Designing an antibody Fv against NifZ

How can one binder suit both a greasy patch and a polar, acidic loop? This site on NifZ, a nitrogen fixation protein from Clostridium, has both. Covering nonpolar surface is generally favorable, while covering polar groups takes away water that new partners must replace.

The target sequence is: MKFNKNDRVKVIKDITNSYDDVLGETGTIKAISCTDNKNYVYFIDCDNNVGGWSNNQLNIKDGHGISCLEEEIELIK

The starting Fv is: VH: QVQLVQSGAEVKKPGASVKVSCKGSGYISPNSIFHWVRQAPGQRLEWIGEILRQYGLTRYNQKFKGRVTLTVDISASTAYMELSSLRSEDTAVYYCARSILLQHEDDIWGQGTLVTVSS VL: DVVMTQSPLSLPVTPGEPASISCRSSQSLLNENGKNLLNWYLQKPGQSPQLLIYGASNRASGVPDRFSGSGSGTDFTLKISRVEAEDVGVYYCMQTRHRPWTFGQGTKVEIK

Modelled complex:
Amino acid sequence: MKFNKNDRVKVIKDITNSYDDVLGETGTIKAISCTDNKNYVYFIDCDNNVGGWSNNQLNIKDGHGISCLEEEIELIK
Amino acid sequence: QVQLVQSGAEVKKPGASVKVSCKGSGYISPNSIFHWVRQAPGQRLEWIGEILRQYGLTRYNQKFKGRVTLTVDISASTAYMELSSLRSEDTAVYYCARSILLQHEDDIWGQGTLVTVSS
Amino acid sequence: DVVMTQSPLSLPVTPGEPASISCRSSQSLLNENGKNLLNWYLQKPGQSPQLLIYGASNRASGVPDRFSGSGSGTDFTLKISRVEAEDVGVYYCMQTRHRPWTFGQGTKVEIK
Repeated sequence: MKFNKNDRVKVIKDITNSYDDVLGETGTIKAISCTDNKNYVYFIDCDNNVGGWSNNQLNIKDGHGISCLEEEIELIK
Repeated sequence: QVQLVQSGAEVKKPGASVKVSCKGSGYISPNSIFHWVRQAPGQRLEWIGEILRQYGLTRYNQKFKGRVTLTVDISASTAYMELSSLRSEDTAVYYCARSILLQHEDDIWGQGTLVTVSS
Repeated sequence: DVVMTQSPLSLPVTPGEPASISCRSSQSLLNENGKNLLNWYLQKPGQSPQLLIYGASNRASGVPDRFSGSGSGTDFTLKISRVEAEDVGVYYCMQTRHRPWTFGQGTKVEIK
């Protein structure tokens, strides 16, 4: 697991292509899921509305939520 | 083998609400996304929205935003769609379908639920 | 919303003969990775839709090889090389490139 909740990240690849035009988007990791013990999925509250997910409990702003694999994101400071 | 079993047919009056259930049998991955789709008589299939089983993340077709609420009861392995302020044009068969987040299209569909809205 | 247009809307067929269904989208369905986010479904009489083709050309598990999908961008085709009686029903294309996801009108395939 390369990243933690509240890490600031930038989308550097779009392997799964679940969203329009997300390359270069920045945001904050709000939740982490692990599927099948080898792949982590990171739920990110993007700084911009990208037509994505919403969730009040996780503080993901309406339309700002995306999900990314580890190799799709990198840390920013 | 996962199966999706939906609640039975409903008859409602205009202005009422309906809540359709979609129960998964077998193993349901935390990364399951439940989609809701409807088909009115003589109309196209319409995507209503989706909810991620883990965390309850939602996305709605803007056409239905404000009238539809998607929820999941994780302990019951059941997804719900509630549609309020019903109109006669909401008469349709409502389907749930399950896909897996960030994976290929691995669709499993429920049997459908007929909702009839009449005065 | 992306408009999906199927042709023909009704397709009477003779068993053993080929069939072809066209689907056109109002916007490109190519993603940044060069994948076409278009699916084909079959709804047999009295049943729920079932996935036939994903990503424009990939057969779903258990789908016979007489079904094939092709096309790119805005123009897509589903072909059945030899129609069988069990292939009757309504065929739908659906795009997953843009939200909301949208479906074609359906193509009713029936034995004549």

Binder residues carry H: for the heavy chain or L: for the light chain, and unprefixed residues belong to NifZ. Numbering is sequential along each chain. The structures are computed rather than measured, so read every effect on binding as a prediction. Each mutant is made from, and compared with, the best design so far, called the parent.

What does H:p.Leu52Val/H:p.Thr58Leu/H:p.Leu101Tyr do? H:Leu52 rests on Phe43, H:Thr58 hydrogen-bonds backbone to backbone with Ser54, and H:Leu101 lies against Val41, Phe43 and Ser67. The mutant is predicted to weaken binding greatly. It has no reliable pose, so contacts cannot explain the loss.

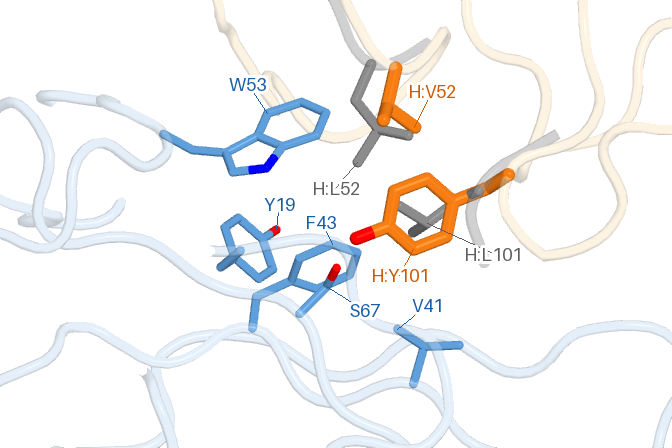
H:p.Leu101Tyr and H:p.Leu52Val are laid onto the parent's pose near Val41, Phe43 and Ser67, with old side chains gray, new ones orange and target residues blue. Dashes in these pictures mark polar contacts in a single prediction; the text counts only contacts that most of the models share.

What about H:p.Tyr55Phe/H:p.Leu57Phe in CDR-H2? H:Tyr55 touches Ala31, Phe43 and Leu58 and hydrogen-bonds to the Ile32 backbone, while H:Leu57 meets Phe43, Trp53 and Asn55. This pair is predicted to strengthen binding greatly, and the mutant becomes the parent. H:Phe55 gives up the Ile32 bond and Leu58, but H:Phe57 extends to Leu58 and Ile60. Fuller coverage of the nonpolar patch probably outweighs the lost bond, though neither mutation is tested alone.

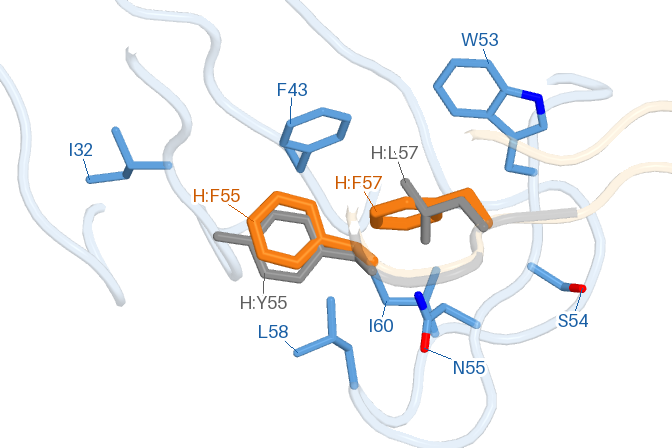
H:p.Tyr55Phe/H:p.Leu57Phe is shown with Ile32, Phe43, Trp53, Leu58 and Ile60.

How does H:p.Gln54Glu/L:p.Asn31His/L:p.Leu37Tyr fare? H:Gln54 hydrogen-bonds to Ser33; in CDR-L1, L:Asn31 bonds to Asn17, which L:Leu37 only grazes. Binding is predicted to strengthen, and all three mutations carry forward. H:Glu54 keeps the Ser33 bond, L:His31 bonds to Asp14, and both new rings lie against Asn17. A closer fit to the polar loop may explain the gain.

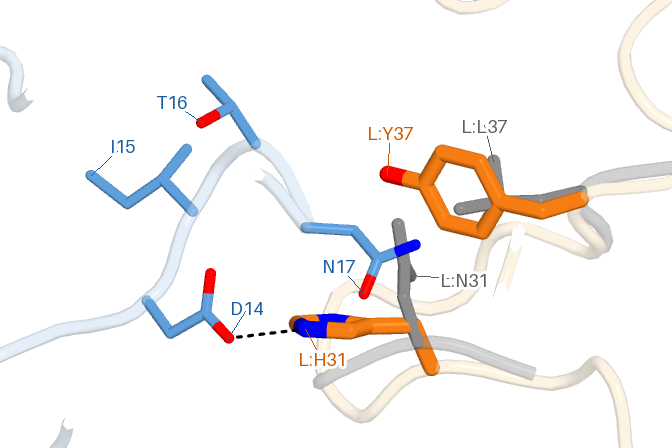
L:p.Asn31His/L:p.Leu37Tyr appears beside Asp14 and Asn17, with the old binder laid onto the new pose.

What follows from exchanging two arginines for aromatics in H:p.Arg59Trp/L:p.Arg99Tyr? H:Arg59 leans on Tyr19 and Gly52, and L:Arg99 brushes Ser18. The prediction is much weaker binding. H:Trp59 trades Tyr19 for Trp53, while L:Tyr99 makes only glancing contact. The backbones of L:Thr96 and L:Arg97 lose their bonds to Asn17, suggesting a disturbed hold on the loop.

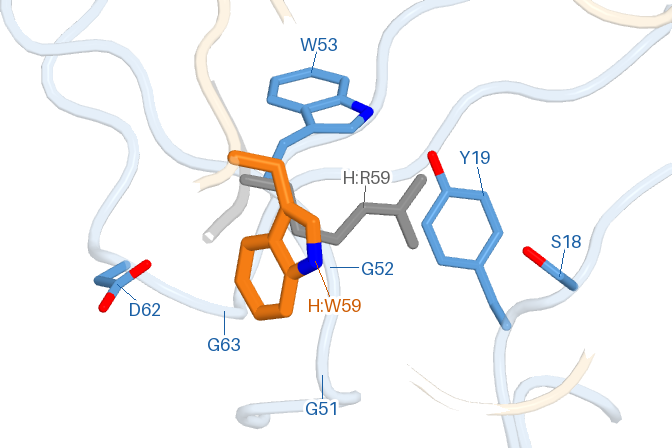
H:p.Arg59Trp is shown with Tyr19, Gly52 and Trp53.

Where does H:p.Leu52Ile/H:p.Phe55Val/H:p.Leu101Gln lead? All three old residues meet Phe43, with H:Phe55 also reaching Ala31 and Ile32, and H:Leu101 reaching Val41. Together the mutations are predicted to weaken binding sharply. The pose shifts, and although H:Ile52 keeps its partners, H:Val55 loses Ala31 and Ile32 and H:Gln101 merely skims the surface. Reduced nonpolar packing is the likely cost.

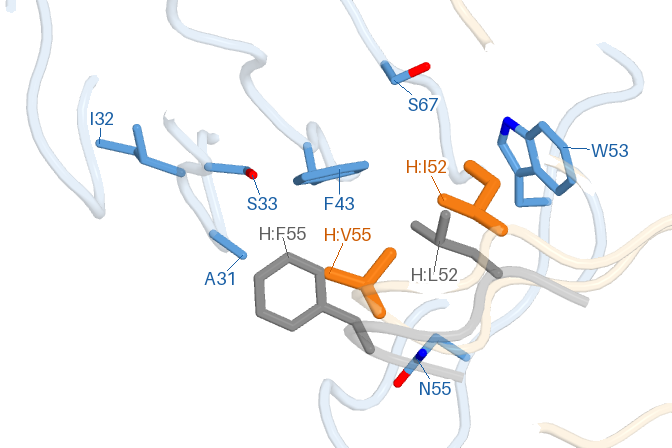
H:p.Phe55Val and H:p.Leu52Ile appear near Ala31, Ile32, Phe43 and Trp53.

Does H:p.Pro30Lys/H:p.Asp106Phe matter? Neither old residue, in CDR-H1 and CDR-H3 respectively, holds a steady target contact. The mutant is predicted to strengthen binding and takes over as parent. H:Lys30 grazes Ser33 and Cys34, H:Phe106 has no steady partner, and H:Asn31 gains a hydrogen bond to Ser33. The effect may be indirect, since these contacts explain little.

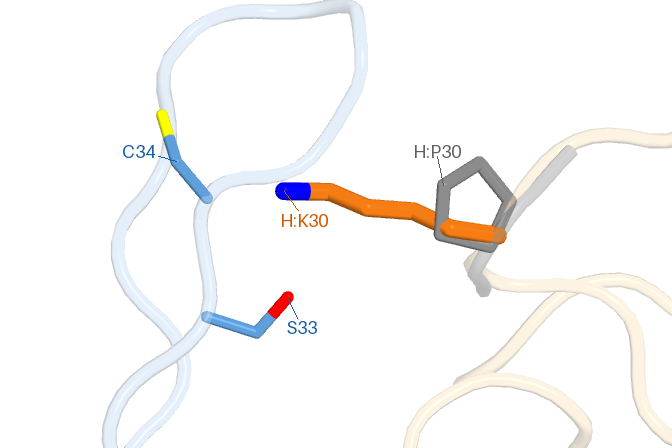
H:p.Pro30Lys is shown beside Ser33 and Cys34.

What would you expect of H:p.Lys30Trp/H:p.Glu50Val/L:p.Arg99Leu? H:Lys30 lightly touches Ser33 and Cys34, H:Glu50 brushes Trp53, and L:Arg99 now bonds to the Ser18 backbone. Predicted binding weakens greatly. H:Trp30 settles against Ser33 and Thr35, and H:Val50 against Trp53, but the Ser18 bond disappears, as do those from H:Asn31 to Ser33 and L:His98 to Asp20. The added packing apparently cannot repay the polar losses.

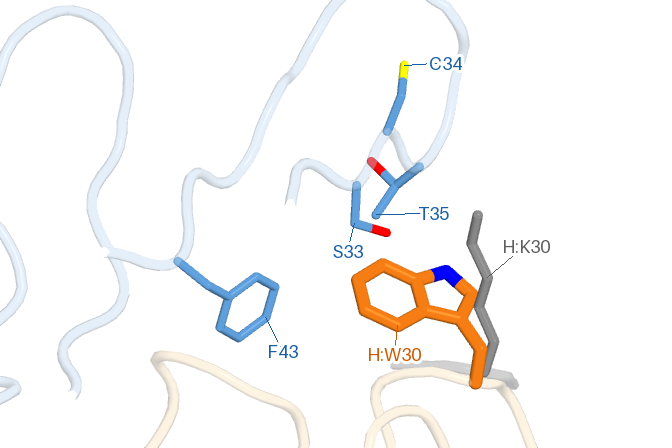
H:p.Lys30Trp appears with Ser33, Cys34 and Thr35.

And H:p.Phe106Leu/L:p.Glu32Asn, where neither old residue has a lasting target contact? Binding is predicted to stay about the same, and the parent is kept. Neither replacement engages NifZ steadily, which probably explains the tolerance.

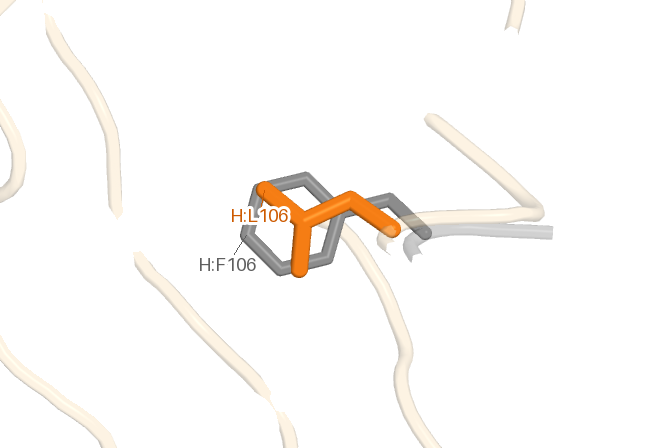
H:p.Phe106Leu is shown with no target residue close enough to draw.

How does CDR-H2 take H:p.Glu54Ala/H:p.Phe55His? H:Glu54 bonds to Ser33, and H:Phe55 covers Ala31 and Phe43. The pair is predicted to weaken binding. Alanine cannot make the side-chain bond, and the smaller, more polar histidine keeps Ala31 but loses Phe43. Either loss could be responsible.

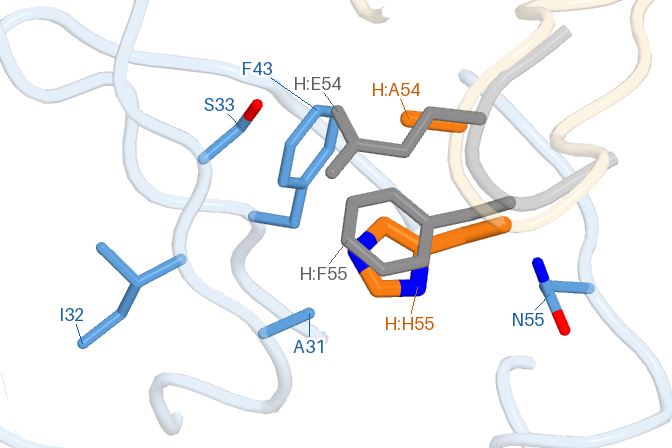
H:p.Glu54Ala/H:p.Phe55His is shown near Ala31, Ser33 and Phe43.

What happens with H:p.Phe57Met/H:p.Leu102Val? H:Phe57 sits among Phe43, Trp53, Asn55, Leu58 and Ile60, while H:Leu102 spans Thr16 and Leu69. Weaker binding is predicted. Methionine keeps the ring's partners, but valine falls short of Leu69. That gap may be the cause, or a flexible chain may fill the patch less well than a ring.

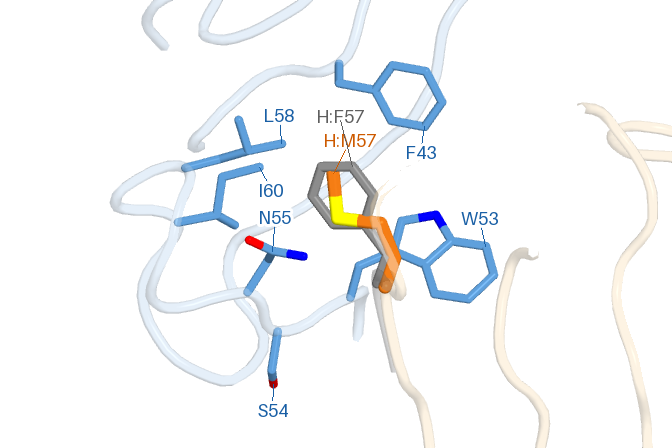
H:p.Phe57Met appears among Phe43, Trp53, Leu58 and Ile60.

How about H:p.Glu54Ala/H:p.Leu101Tyr? In this parent, H:Glu54 bonds to Ser33 and H:Leu101 rests on Val41. The combination is predicted to weaken binding severely. H:Tyr101 keeps Val41 and bonds to Ser67, but H:Ala54 loses Ser33 and H:His104 loses its bond to the Asn17 backbone. The bulkier ring may unsettle CDR-H3.

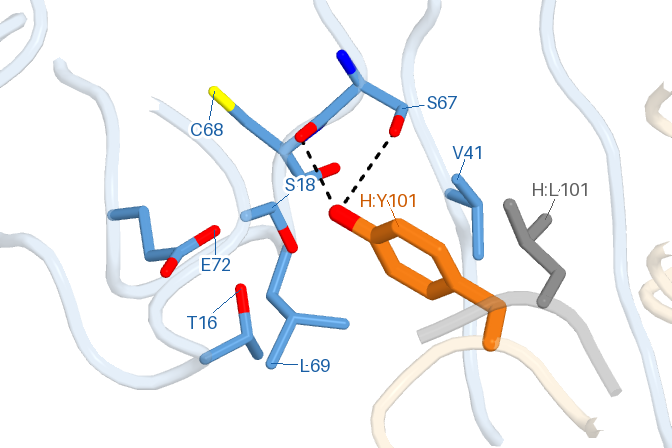
H:p.Leu101Tyr is shown with Val41, Ser67 and Leu69.

What if the replacements stay nonpolar, as in H:p.Phe55Met/H:p.Leu101Phe? H:Phe55 touches Ala31 and Phe43, and H:Leu101 touches Val41. Again, binding is predicted to weaken greatly. H:Met55 retains its partners and H:Phe101 adds Phe43 and Ser67, while H:Asn31 loses its Ser33 bond. The contacts do not account for so large a drop.

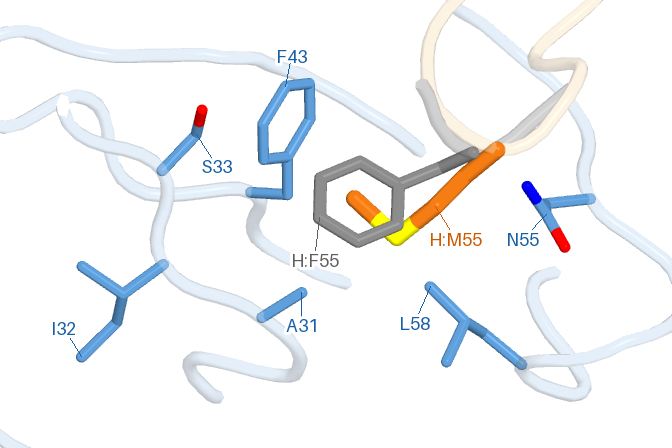
H:p.Phe55Met appears beside Ala31, Phe43 and Asn55.

What comes of H:p.Ile33Phe/H:p.Glu50Leu/H:p.Glu54Ala? H:Ile33 and H:Glu50 sit at the edge of Trp53, and H:Glu54 bonds to Ser33. A large weakening of binding is predicted. No dependable pose emerges, leaving the structural cause open.

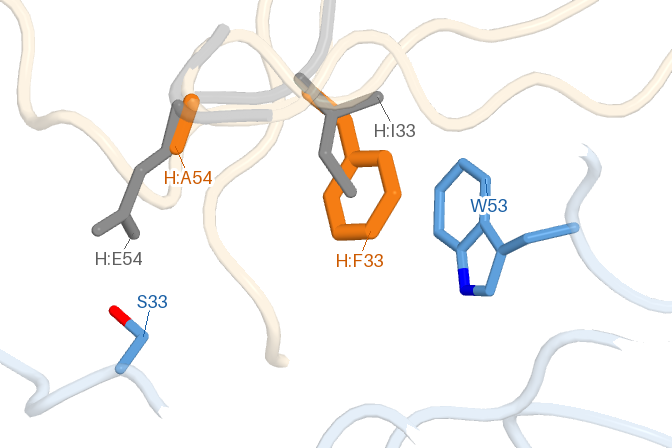
H:p.Ile33Phe and H:p.Glu54Ala are laid onto the parent's pose near Ser33 and Trp53.

How does H:p.Ile33Met/H:p.Thr58Val compare? H:Ile33 grazes Trp53, and H:Thr58 pairs with the Ser54 backbone. Predicted binding is essentially unchanged, so the parent stays. H:Met33 lies more fully against Trp53, though H:Asn31 loses its Ser33 bond. H:Val58 preserves the backbone pairing, which needs no side-chain hydroxyl and may explain why this swap is tolerated.

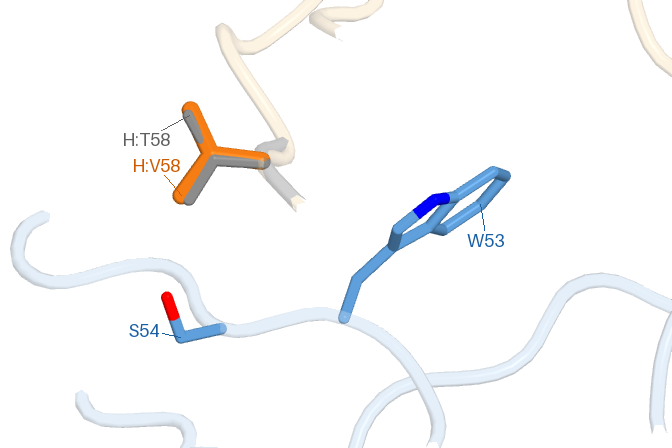
H:p.Thr58Val is shown with Trp53 and Ser54.

What does H:p.Tyr27Phe/L:p.Arg97Gly change? H:Tyr27 brushes Asp36, while L:Arg97 in CDR-L3 bonds to Asn17 and forms a salt bridge with Asp20. Binding is predicted to remain about level, and the parent is retained. H:Phe27 has no steady contact, and L:Gly97 keeps only the backbone bond to Asn17. Perhaps the salt bridge barely repays the cost of removing water from its charges.

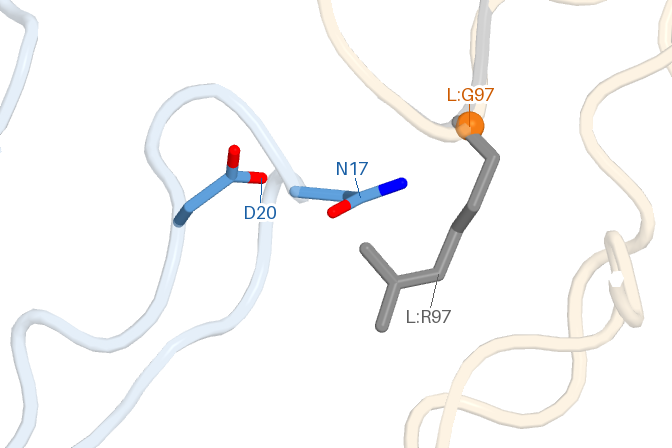
L:p.Arg97Gly appears beside Asn17 and Asp20.

The best design overall carries H:p.Pro30Lys/H:p.Gln54Glu/H:p.Tyr55Phe/H:p.Leu57Phe/H:p.Asp106Phe and L:p.Asn31His/L:p.Leu37Tyr. It has a confidently modelled interface and is predicted to bind much more strongly than the start.

Its sequence is: VH: QVQLVQSGAEVKKPGASVKVSCKGSGYISKNSIFHWVRQAPGQRLEWIGEILREFGFTRYNQKFKGRVTLTVDISASTAYMELSSLRSEDTAVYYCARSILLQHEFDIWGQGTLVTVSS VL: DVVMTQSPLSLPVTPGEPASISCRSSQSLLHENGKNYLNWYLQKPGQSPQLLIYGASNRASGVPDRFSGSGSGTDFTLKISRVEAEDVGVYYCMQTRHRPWTFGQGTKVEIK

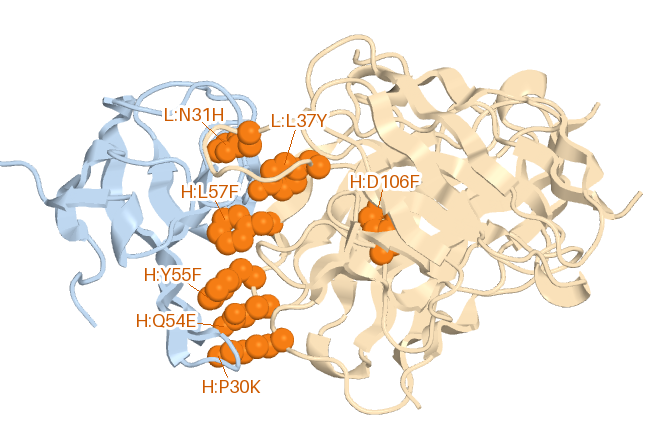
The whole final complex shows NifZ in pale blue and the binder in pale orange, with side chains that differ from the start as orange spheres.

What, then, does NifZ want from a binder? On the patch around Phe43 and Trp53, the predictions favor H:Phe55 and H:Phe57, supported by leucines at H:52, H:101 and H:102. At its rim they favor a hydrogen-bonding side chain for Ser33, such as H:Glu54, and backbone pairing between H:58 and Ser54. Along the polar loop, they favor L:His31 and L:Tyr37 against Asp14 and Asn17, with arginines at H:59 and L:99 reaching the Ser18 backbone. The side chain of L:Arg97 appears dispensable.

Because the mutations come in groups, each preference is an inference. Still, every mutant that replaces H:Leu101, whether with an aromatic or with glutamine, is predicted to bind much more weakly, and every one that replaces H:Phe55 also loses predicted strength. The predictions favor keeping those two side chains and avoiding extra bulk or grease that costs hydrogen bonds to the polar loop.